Scientist: The target is a GNAT family acetyltransferase from Deferribacterales: MSEIKIRNMTIDDLPKIYRLGEKVFTLNKYPNLHRVWDENEVVEFFVNDKESCFVAVDEKNEIAGFILSYIIHKASIRYGYLVWLCIDKQYEKQGIASILFDKFLEHMKKNDVETVIVDVEKSNEKALNFFRNKGFSSPKEQIYLTLNLKDKK

The starting binder is a nanobody: QVQLVESGGGVVQPGRSLRLSCAASGFTGRILFAGWYRQAPGKQRELVASIITSTGKINYADSVKGRFTISRDNSKNTMYLQMNSLKPEDTAVYYCAKLEFDDYGLYNYWGQGTQVTVSS

This is the structural model for those sequences.
Amino acid sequence: MSEIKIRNMTIDDLPKIYRLGEKVFTLNKYPNLHRVWDENEVVEFFVNDKESCFVAVDEKNEIAGFILSYIIHKASIRYGYLVWLCIDKQYEKQGIASILFDKFLEHMKKNDVETVIVDVEKSNEKALNFFRNKGFSSPKEQIYLTLNLKDKK
Amino acid sequence: QVQLVESGGGVVQPGRSLRLSCAASGFTGRILFAGWYRQAPGKQRELVASIITSTGKINYADSVKGRFTISRDNSKNTMYLQMNSLKPEDTAVYYCAKLEFDDYGLYNYWGQGTQVTVSS
């Protein structure tokens, strides 16, 4: 297999990151997804939080996966929020998600982050098992409600 | 055909001002991000100033805050970088970059650059 390198994302990565997320993060698969994967999401992570965002690339600089995250600064507390983790189907089962996550953790520790948060659909057993194996615990269920204002008279 | 063309570079003395322009043409989609980058010899390209067009949020590199101002004239499809109190360390090739979103996806574009040289 090709050697995988982890680095921060650049502006030139954004088109490929968007395309990968477009295929994976659909409302058909994740009907309760609070965050909508769209073009603005990718741009805002790049502009505001690129130091907390990583790509996994092969020897041809093709993107195998990514993490988009940010650090929450509240008074005397810093905590990290892992928002998007995506592996290209062609690169699955090569440990790339773990390598990306380890880089994310290294970054969070260097920034004095003490707690990290992830949201997972309750039915997504694969993601739940991955994060539990990484040490996440004490899950809290939440109810996601919406009001569509475009349908109001 | 999408084009970004920078202009307004030149050679100036320290403490002087320059105004860079980035004229855009050929875009058919929405512009999500517009920014100025610079690359000094032997160094990596770095972001200098940017605008997220959906929110209007503007960001500056710490090294240029208070001296540089990014702005737009949408009627002319032109972005500007006003550079005041120029220092020798501002010497670089300046590039504009934009991200476009259309029915086919997200795309990034670079201009060819304009040289700014600050020397006595």

How does it sit?

Colleague: It lies against target helices. Numbering each chain sequentially, binder Phe33, Tyr37, Leu99 and Trp110 gather around target Ile11. CDR1 and CDR3 meet at target Glu39, while CDR2 reaches target Val47 and Asn48. All structures and outcomes here are computed predictions, not laboratory measurements.

Scientist: In CDR3, Phe101 touches target Tyr18 and Glu39, and Leu106 touches target Leu14, Pro15 and Tyr18. What does Phe101→Asn + Leu106→Phe do?

Colleague: Predicted binding is greatly reduced. Asn101 hydrogen-bonds to target Glu39 but leaves Tyr18, while Phe106 trades target Leu14 for Glu39 and a backbone hydrogen bond with Arg19. The new bonds may not repay the lost packing.

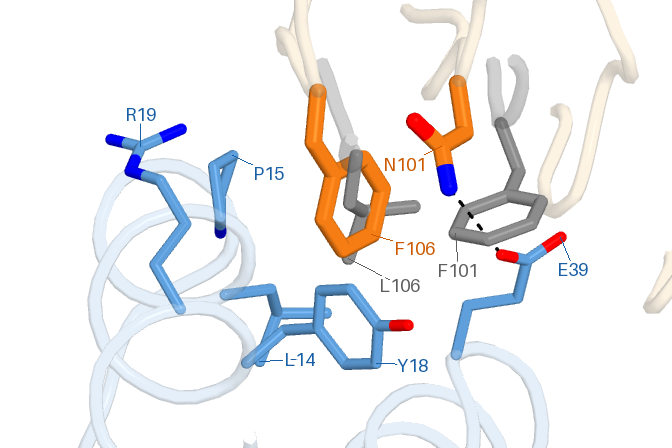
Phe101→Asn + Leu106→Phe, with old side chains gray, new ones orange, and target residues including Tyr18 and Glu39 blue. In every panel, a dashed line is a polar contact in that particular model; the text counts only contacts that most of the models share.

Scientist: Binder Arg30 forms a salt bridge with target Glu39, Lys57 hydrogen-bonds to target Asn48, and Asn108 hydrogen-bonds to target Asp12 and touches Pro15. What about Arg30→Tyr + Lys57→Thr + Asn108→Phe?

Colleague: That is a large predicted loss. Phe108 rests on target Ile11 and Pro15, but Tyr30 and Thr57 find no lasting partner. Losing those polar links probably hurts.

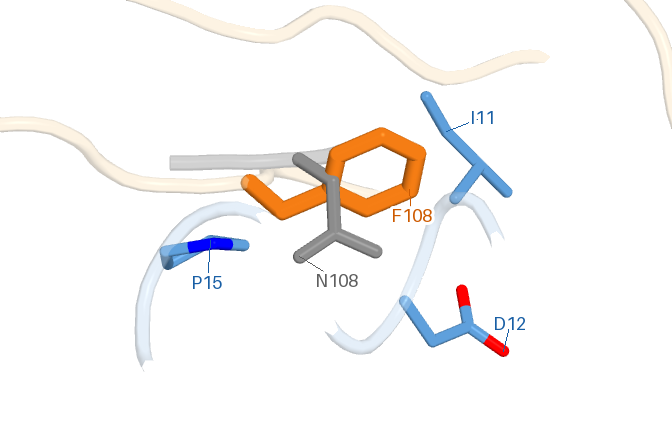
Asn108→Phe beside target Ile11, Asp12 and Pro15.

Scientist: And Phe101→Lys alone, replacing the ring against target Tyr18 and Glu39?

Colleague: Predicted binding is essentially unchanged, so the parent sequence stays. Lysine touches the same residues, suggesting its long side chain can stand in for the ring.

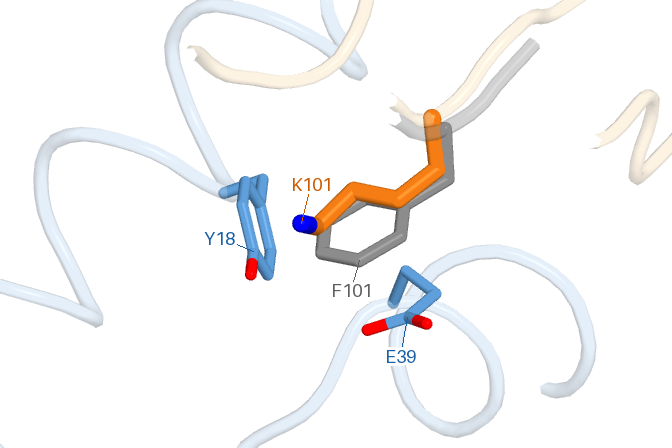
Phe101→Lys beside target Tyr18 and Glu39.

Scientist: Binder Ala97 only grazes target Ile11. What about Ala97→Lys + Leu106→Val + Asn108→Met, which also alters the residues facing target Asp12, Pro15 and Tyr18?

Colleague: This variant is expected to be a much weaker binder. It has no reliable placement on the target, so contacts cannot explain the loss.

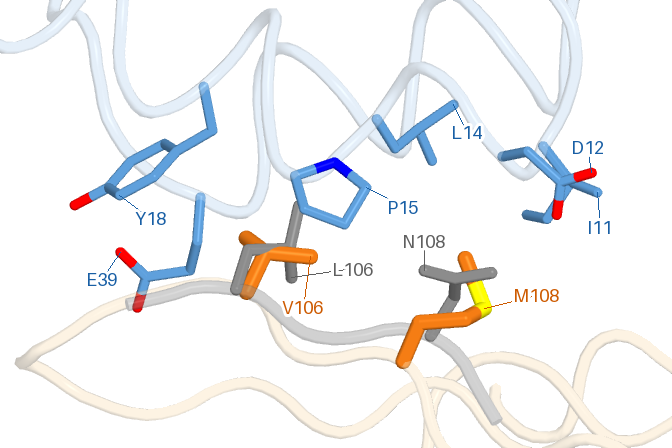
Leu106→Val + Asn108→Met with target Asp12, Pro15 and Tyr18.

Scientist: In CDR1, Leu32 lies against target Glu39 and Val43. How does Leu32→Asp + Leu106→Ile fare, also changing the leucine over target Pro15?

Colleague: It is predicted to bind far more weakly, and its position is uncertain. Aspartate might be repelled by target Glu39, but this pair cannot separate the changes.

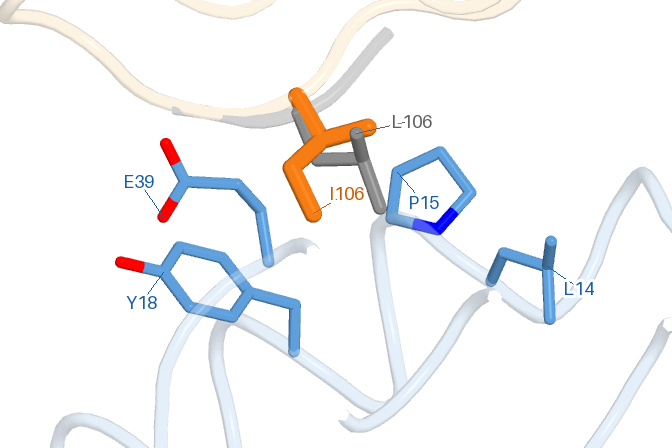
Leu106→Ile with target Leu14, Pro15, Tyr18 and Glu39.

Scientist: What about Asn108→Glu, at the hydrogen bond to target Asp12?

Colleague: Predicted binding is reduced. Glu108 puts a negative charge beside target Asp12, which also loses its hydrogen bond from binder Trp110. Repulsion is the likely cause.

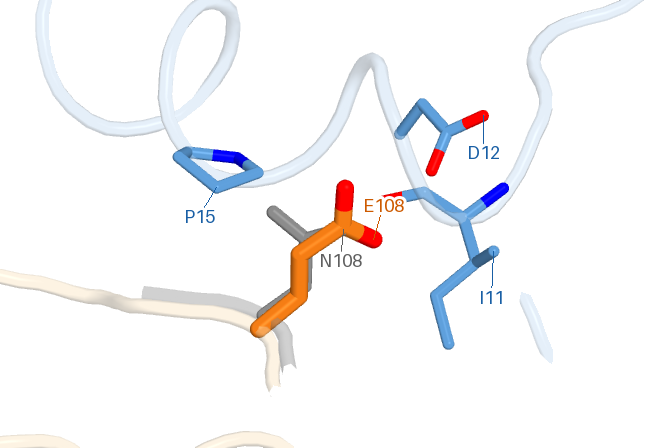
Asn108→Glu beside target Ile11, Asp12 and Pro15.

Scientist: And Arg30→Ser + Asn108→Asp, changing the partners of target Glu39 and Asp12?

Colleague: A large predicted loss, with no dependable binding arrangement. Removing a salt bridge and bringing two acids together could both contribute.

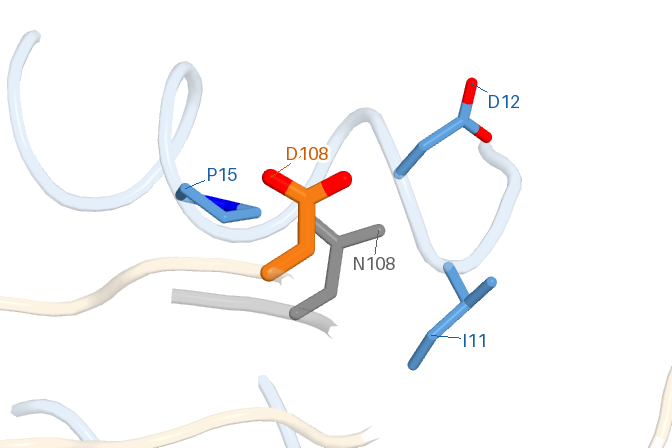
Asn108→Asp with target Ile11, Asp12 and Pro15.

Scientist: What does Lys57→Gln do to the CDR2 residue that hydrogen-bonds to target Asn48?

Colleague: Predicted binding is improved, and Gln57 enters the parent sequence. The hydrogen bond persists, so the contacts offer no clear explanation. Perhaps a neutral amide is cheaper to withdraw from water than a charge.

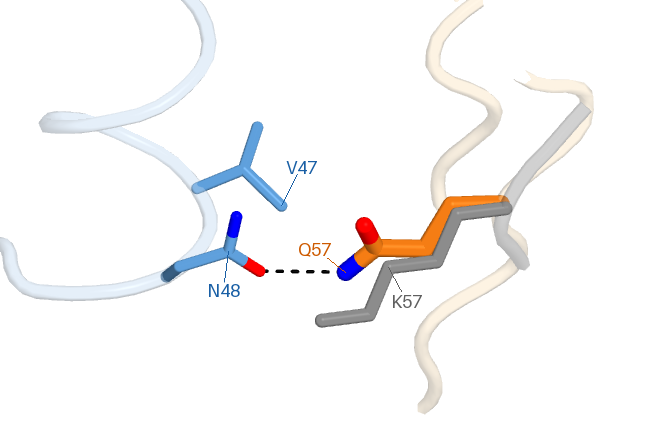
Lys57→Gln beside target Val47 and Asn48.

Scientist: On that parent sequence, what about Leu32→Tyr + Phe101→Asn? Both old residues touch target Glu39.

Colleague: It is predicted to bind more weakly. Tyr32 trades target Val43 for Asn40, and Asn101 hydrogen-bonds to target Glu39 but leaves Tyr18. Binder Arg30 loses its salt bridge. These losses may outweigh new contacts made by CDR2.

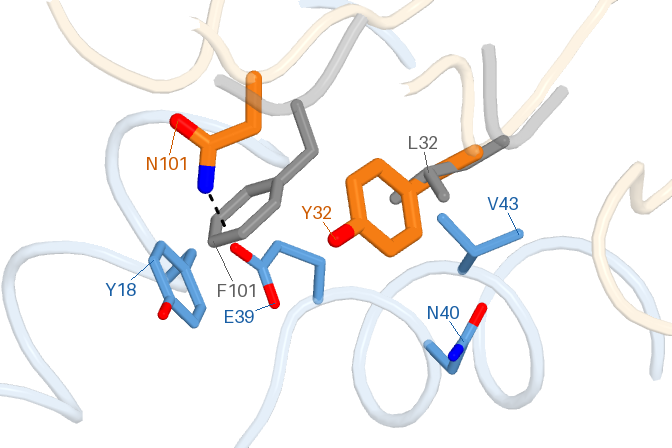
Leu32→Tyr + Phe101→Asn beside target Tyr18, Glu39, Asn40 and Val43.

Scientist: Binder Phe101 touches target Glu39, and Asn108 bonds to target Asp12. What happens with Phe101→Arg + Asn108→Lys?

Colleague: Predicted binding is sharply reduced, although each forms a salt bridge with its neighboring acid. Binder Leu99 loses target Ile11, and Leu106 loses target Leu14. Charge pairing may not compensate for disturbed hydrophobic packing.

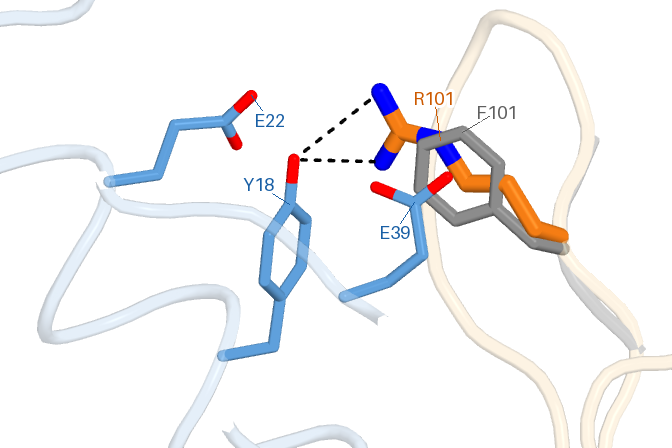
Phe101→Arg beside target Tyr18, Glu22 and Glu39.

Scientist: Consider Leu32→Trp + Ile52→Trp + Asn108→Lys. The old residues contact target Val43, Val47 and Asp12, respectively.

Colleague: That variant is expected to be a much weaker binder. No trustworthy placement emerges, so crowding by the tryptophans is only a guess.

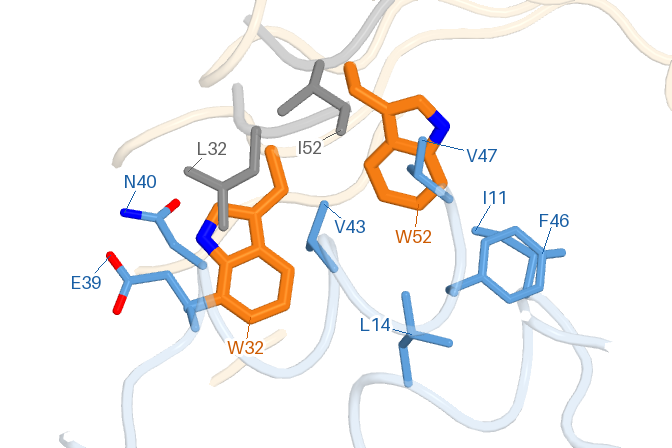
Leu32→Trp + Ile52→Trp with target Glu39, Val43, Phe46 and Val47.

Scientist: What about Asn108→Asp by itself, at the hydrogen bond to target Asp12?

Colleague: A large predicted loss. Asp108 touches target Pro15 and sits near Asp12, which gains a salt bridge with binder Arg45 but loses its bond to binder Trp110. As with glutamate, like charges probably repel.

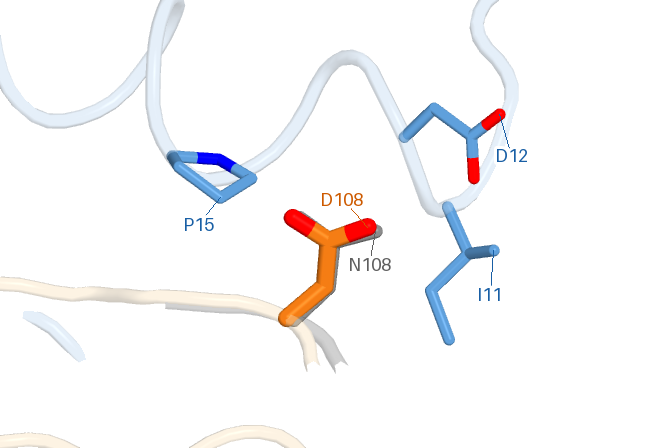
Asn108→Asp beside target Ile11, Asp12 and Pro15.

Scientist: And Leu32→Trp alone, where leucine meets target Glu39 and Val43?

Colleague: It is predicted to bind far more weakly, with no settled position. This change suffices for the loss, perhaps because the bulky ring does not fit.

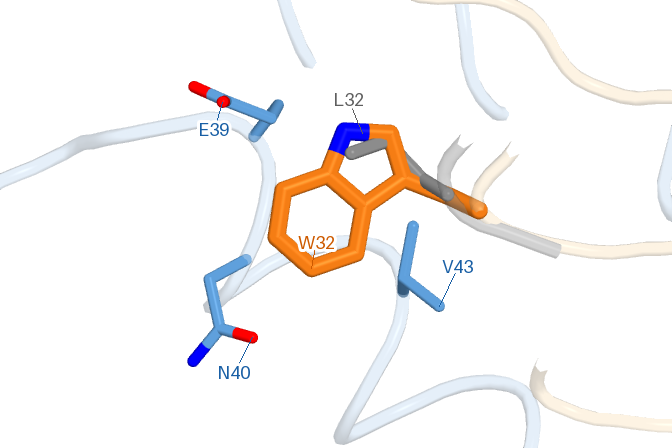
Leu32→Trp with target Glu39, Asn40 and Val43.

Scientist: Binder Ser50 brushes target Val47, Ser54 skims target Asn40 and Glu44, and Leu106 covers target Leu14, Pro15 and Tyr18. What about Ser50→Ile + Ser54→Asp + Leu106→Ala?

Colleague: Predicted binding is greatly reduced, and the arrangement is unclear. Alanine may cover too little surface, or aspartate may repel target Glu44, but no change is isolated.

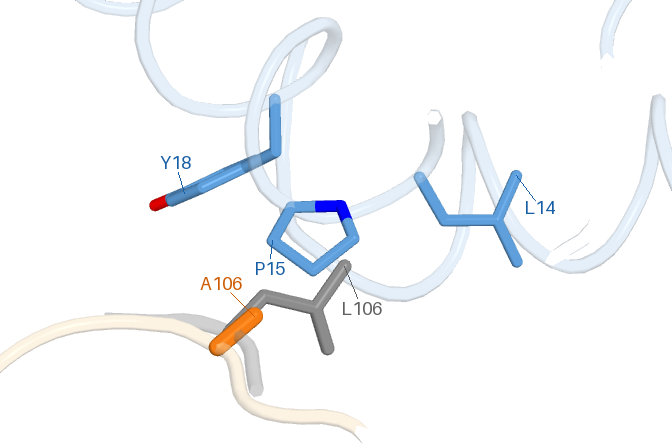
Leu106→Ala with target Leu14, Pro15 and Tyr18.

Scientist: How about Ile52→Val + Leu106→Ile + Asn108→Ser, at the contacts with target Val47, the Pro15 patch and Asp12?

Colleague: It is predicted to bind more tightly, and all three join the parent sequence. Val52 touches target Val43 as well as Val47, Ile106 trades target Leu14 for Glu39, and Ser108 keeps the hydrogen bond to target Asp12. Together they may refine the fit while preserving the chemistry.

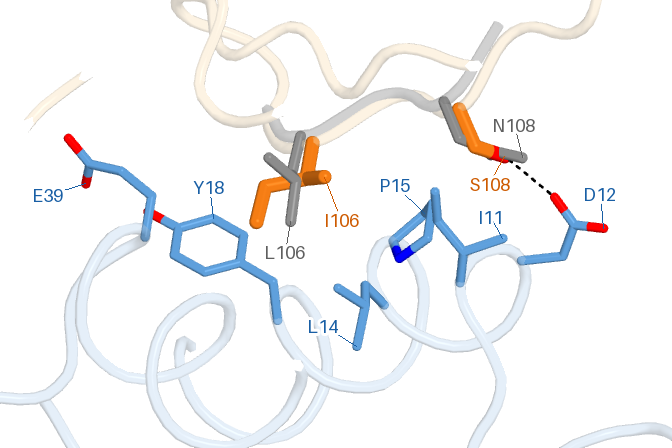
Leu106→Ile + Asn108→Ser beside target Asp12, Pro15, Tyr18 and Glu39.

Scientist: Tyr104 in CDR3 has no persistent target contact, while Ser108 bonds to target Asp12. What does Tyr104→Gly + Ser108→Leu do?

Colleague: It gives a predicted gain, and both are carried forward. Gly104 lightly touches target Tyr18 and Glu22, Leu108 lies against target Ile11 and Asp12, and binder Phe33 adds target Val43. The hydrogen bonds from binder Ser108 and Trp110 to target Asp12 disappear. Added packing or a freer loop may outweigh that, though neither change can be credited alone.

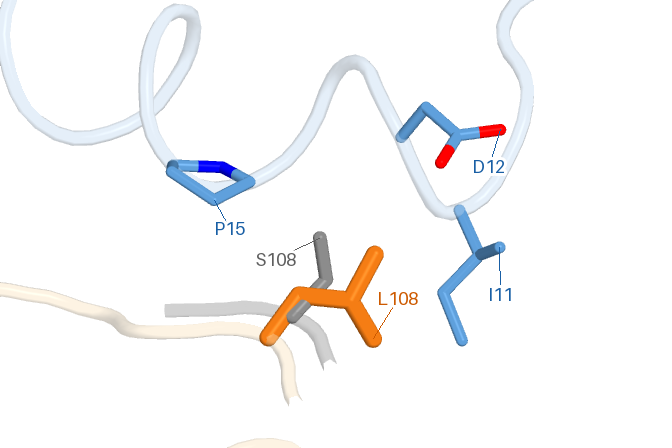
Ser108→Leu beside target Ile11, Asp12 and Pro15.

Scientist: And Leu108→Tyr, at that contact with target Ile11 and Asp12?

Colleague: It is expected to be a much weaker binder. Tyr108 touches target Asp12 and Pro15 but leaves Ile11, suggesting the ring cannot fit where leucine does.

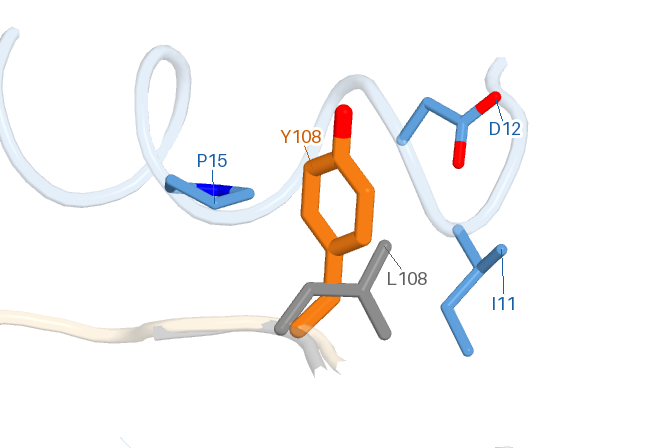
Leu108→Tyr beside target Ile11, Asp12 and Pro15.

Scientist: Which design is best overall?

Colleague: The one carrying Ile52→Val + Lys57→Gln + Tyr104→Gly + Leu106→Ile + Asn108→Leu. It has a confidently modelled interface and is predicted to bind far more tightly than the start: QVQLVESGGGVVQPGRSLRLSCAASGFTGRILFAGWYRQAPGKQRELVASIVTSTGQINYADSVKGRFTISRDNSKNTMYLQMNSLKPEDTAVYYCAKLEFDDGGIYLYWGQGTQVTVSS

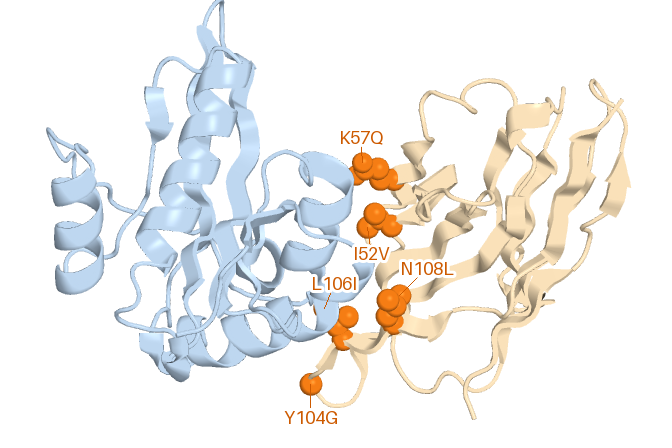
The final complex, with the target pale blue, the binder pale orange, and side chains that differ from the start as orange spheres.

Scientist: So what does this target want from a binder?

Colleague: The predictions favor a hydrophobic center with a few polar links. Binder Phe33, Tyr37, Leu99, Leu108 and Trp110 surround target Ile11, while Phe33 and Val52 cover target Val43 and Val47. Binder Arg30 pairs with target Glu39, and glutamine at 57 suits target Asn48 better than lysine does.

They also favor medium aliphatic side chains at binder positions 32, 106 and 108, although Ile106 and Leu108 each arrive alongside other changes. Position 101 accepts phenylalanine or lysine against target Tyr18 and Glu39. The predictions argue against acids or tyrosine at 108, against tryptophan at 32, and against assuming that extra salt bridges will make up for lost packing.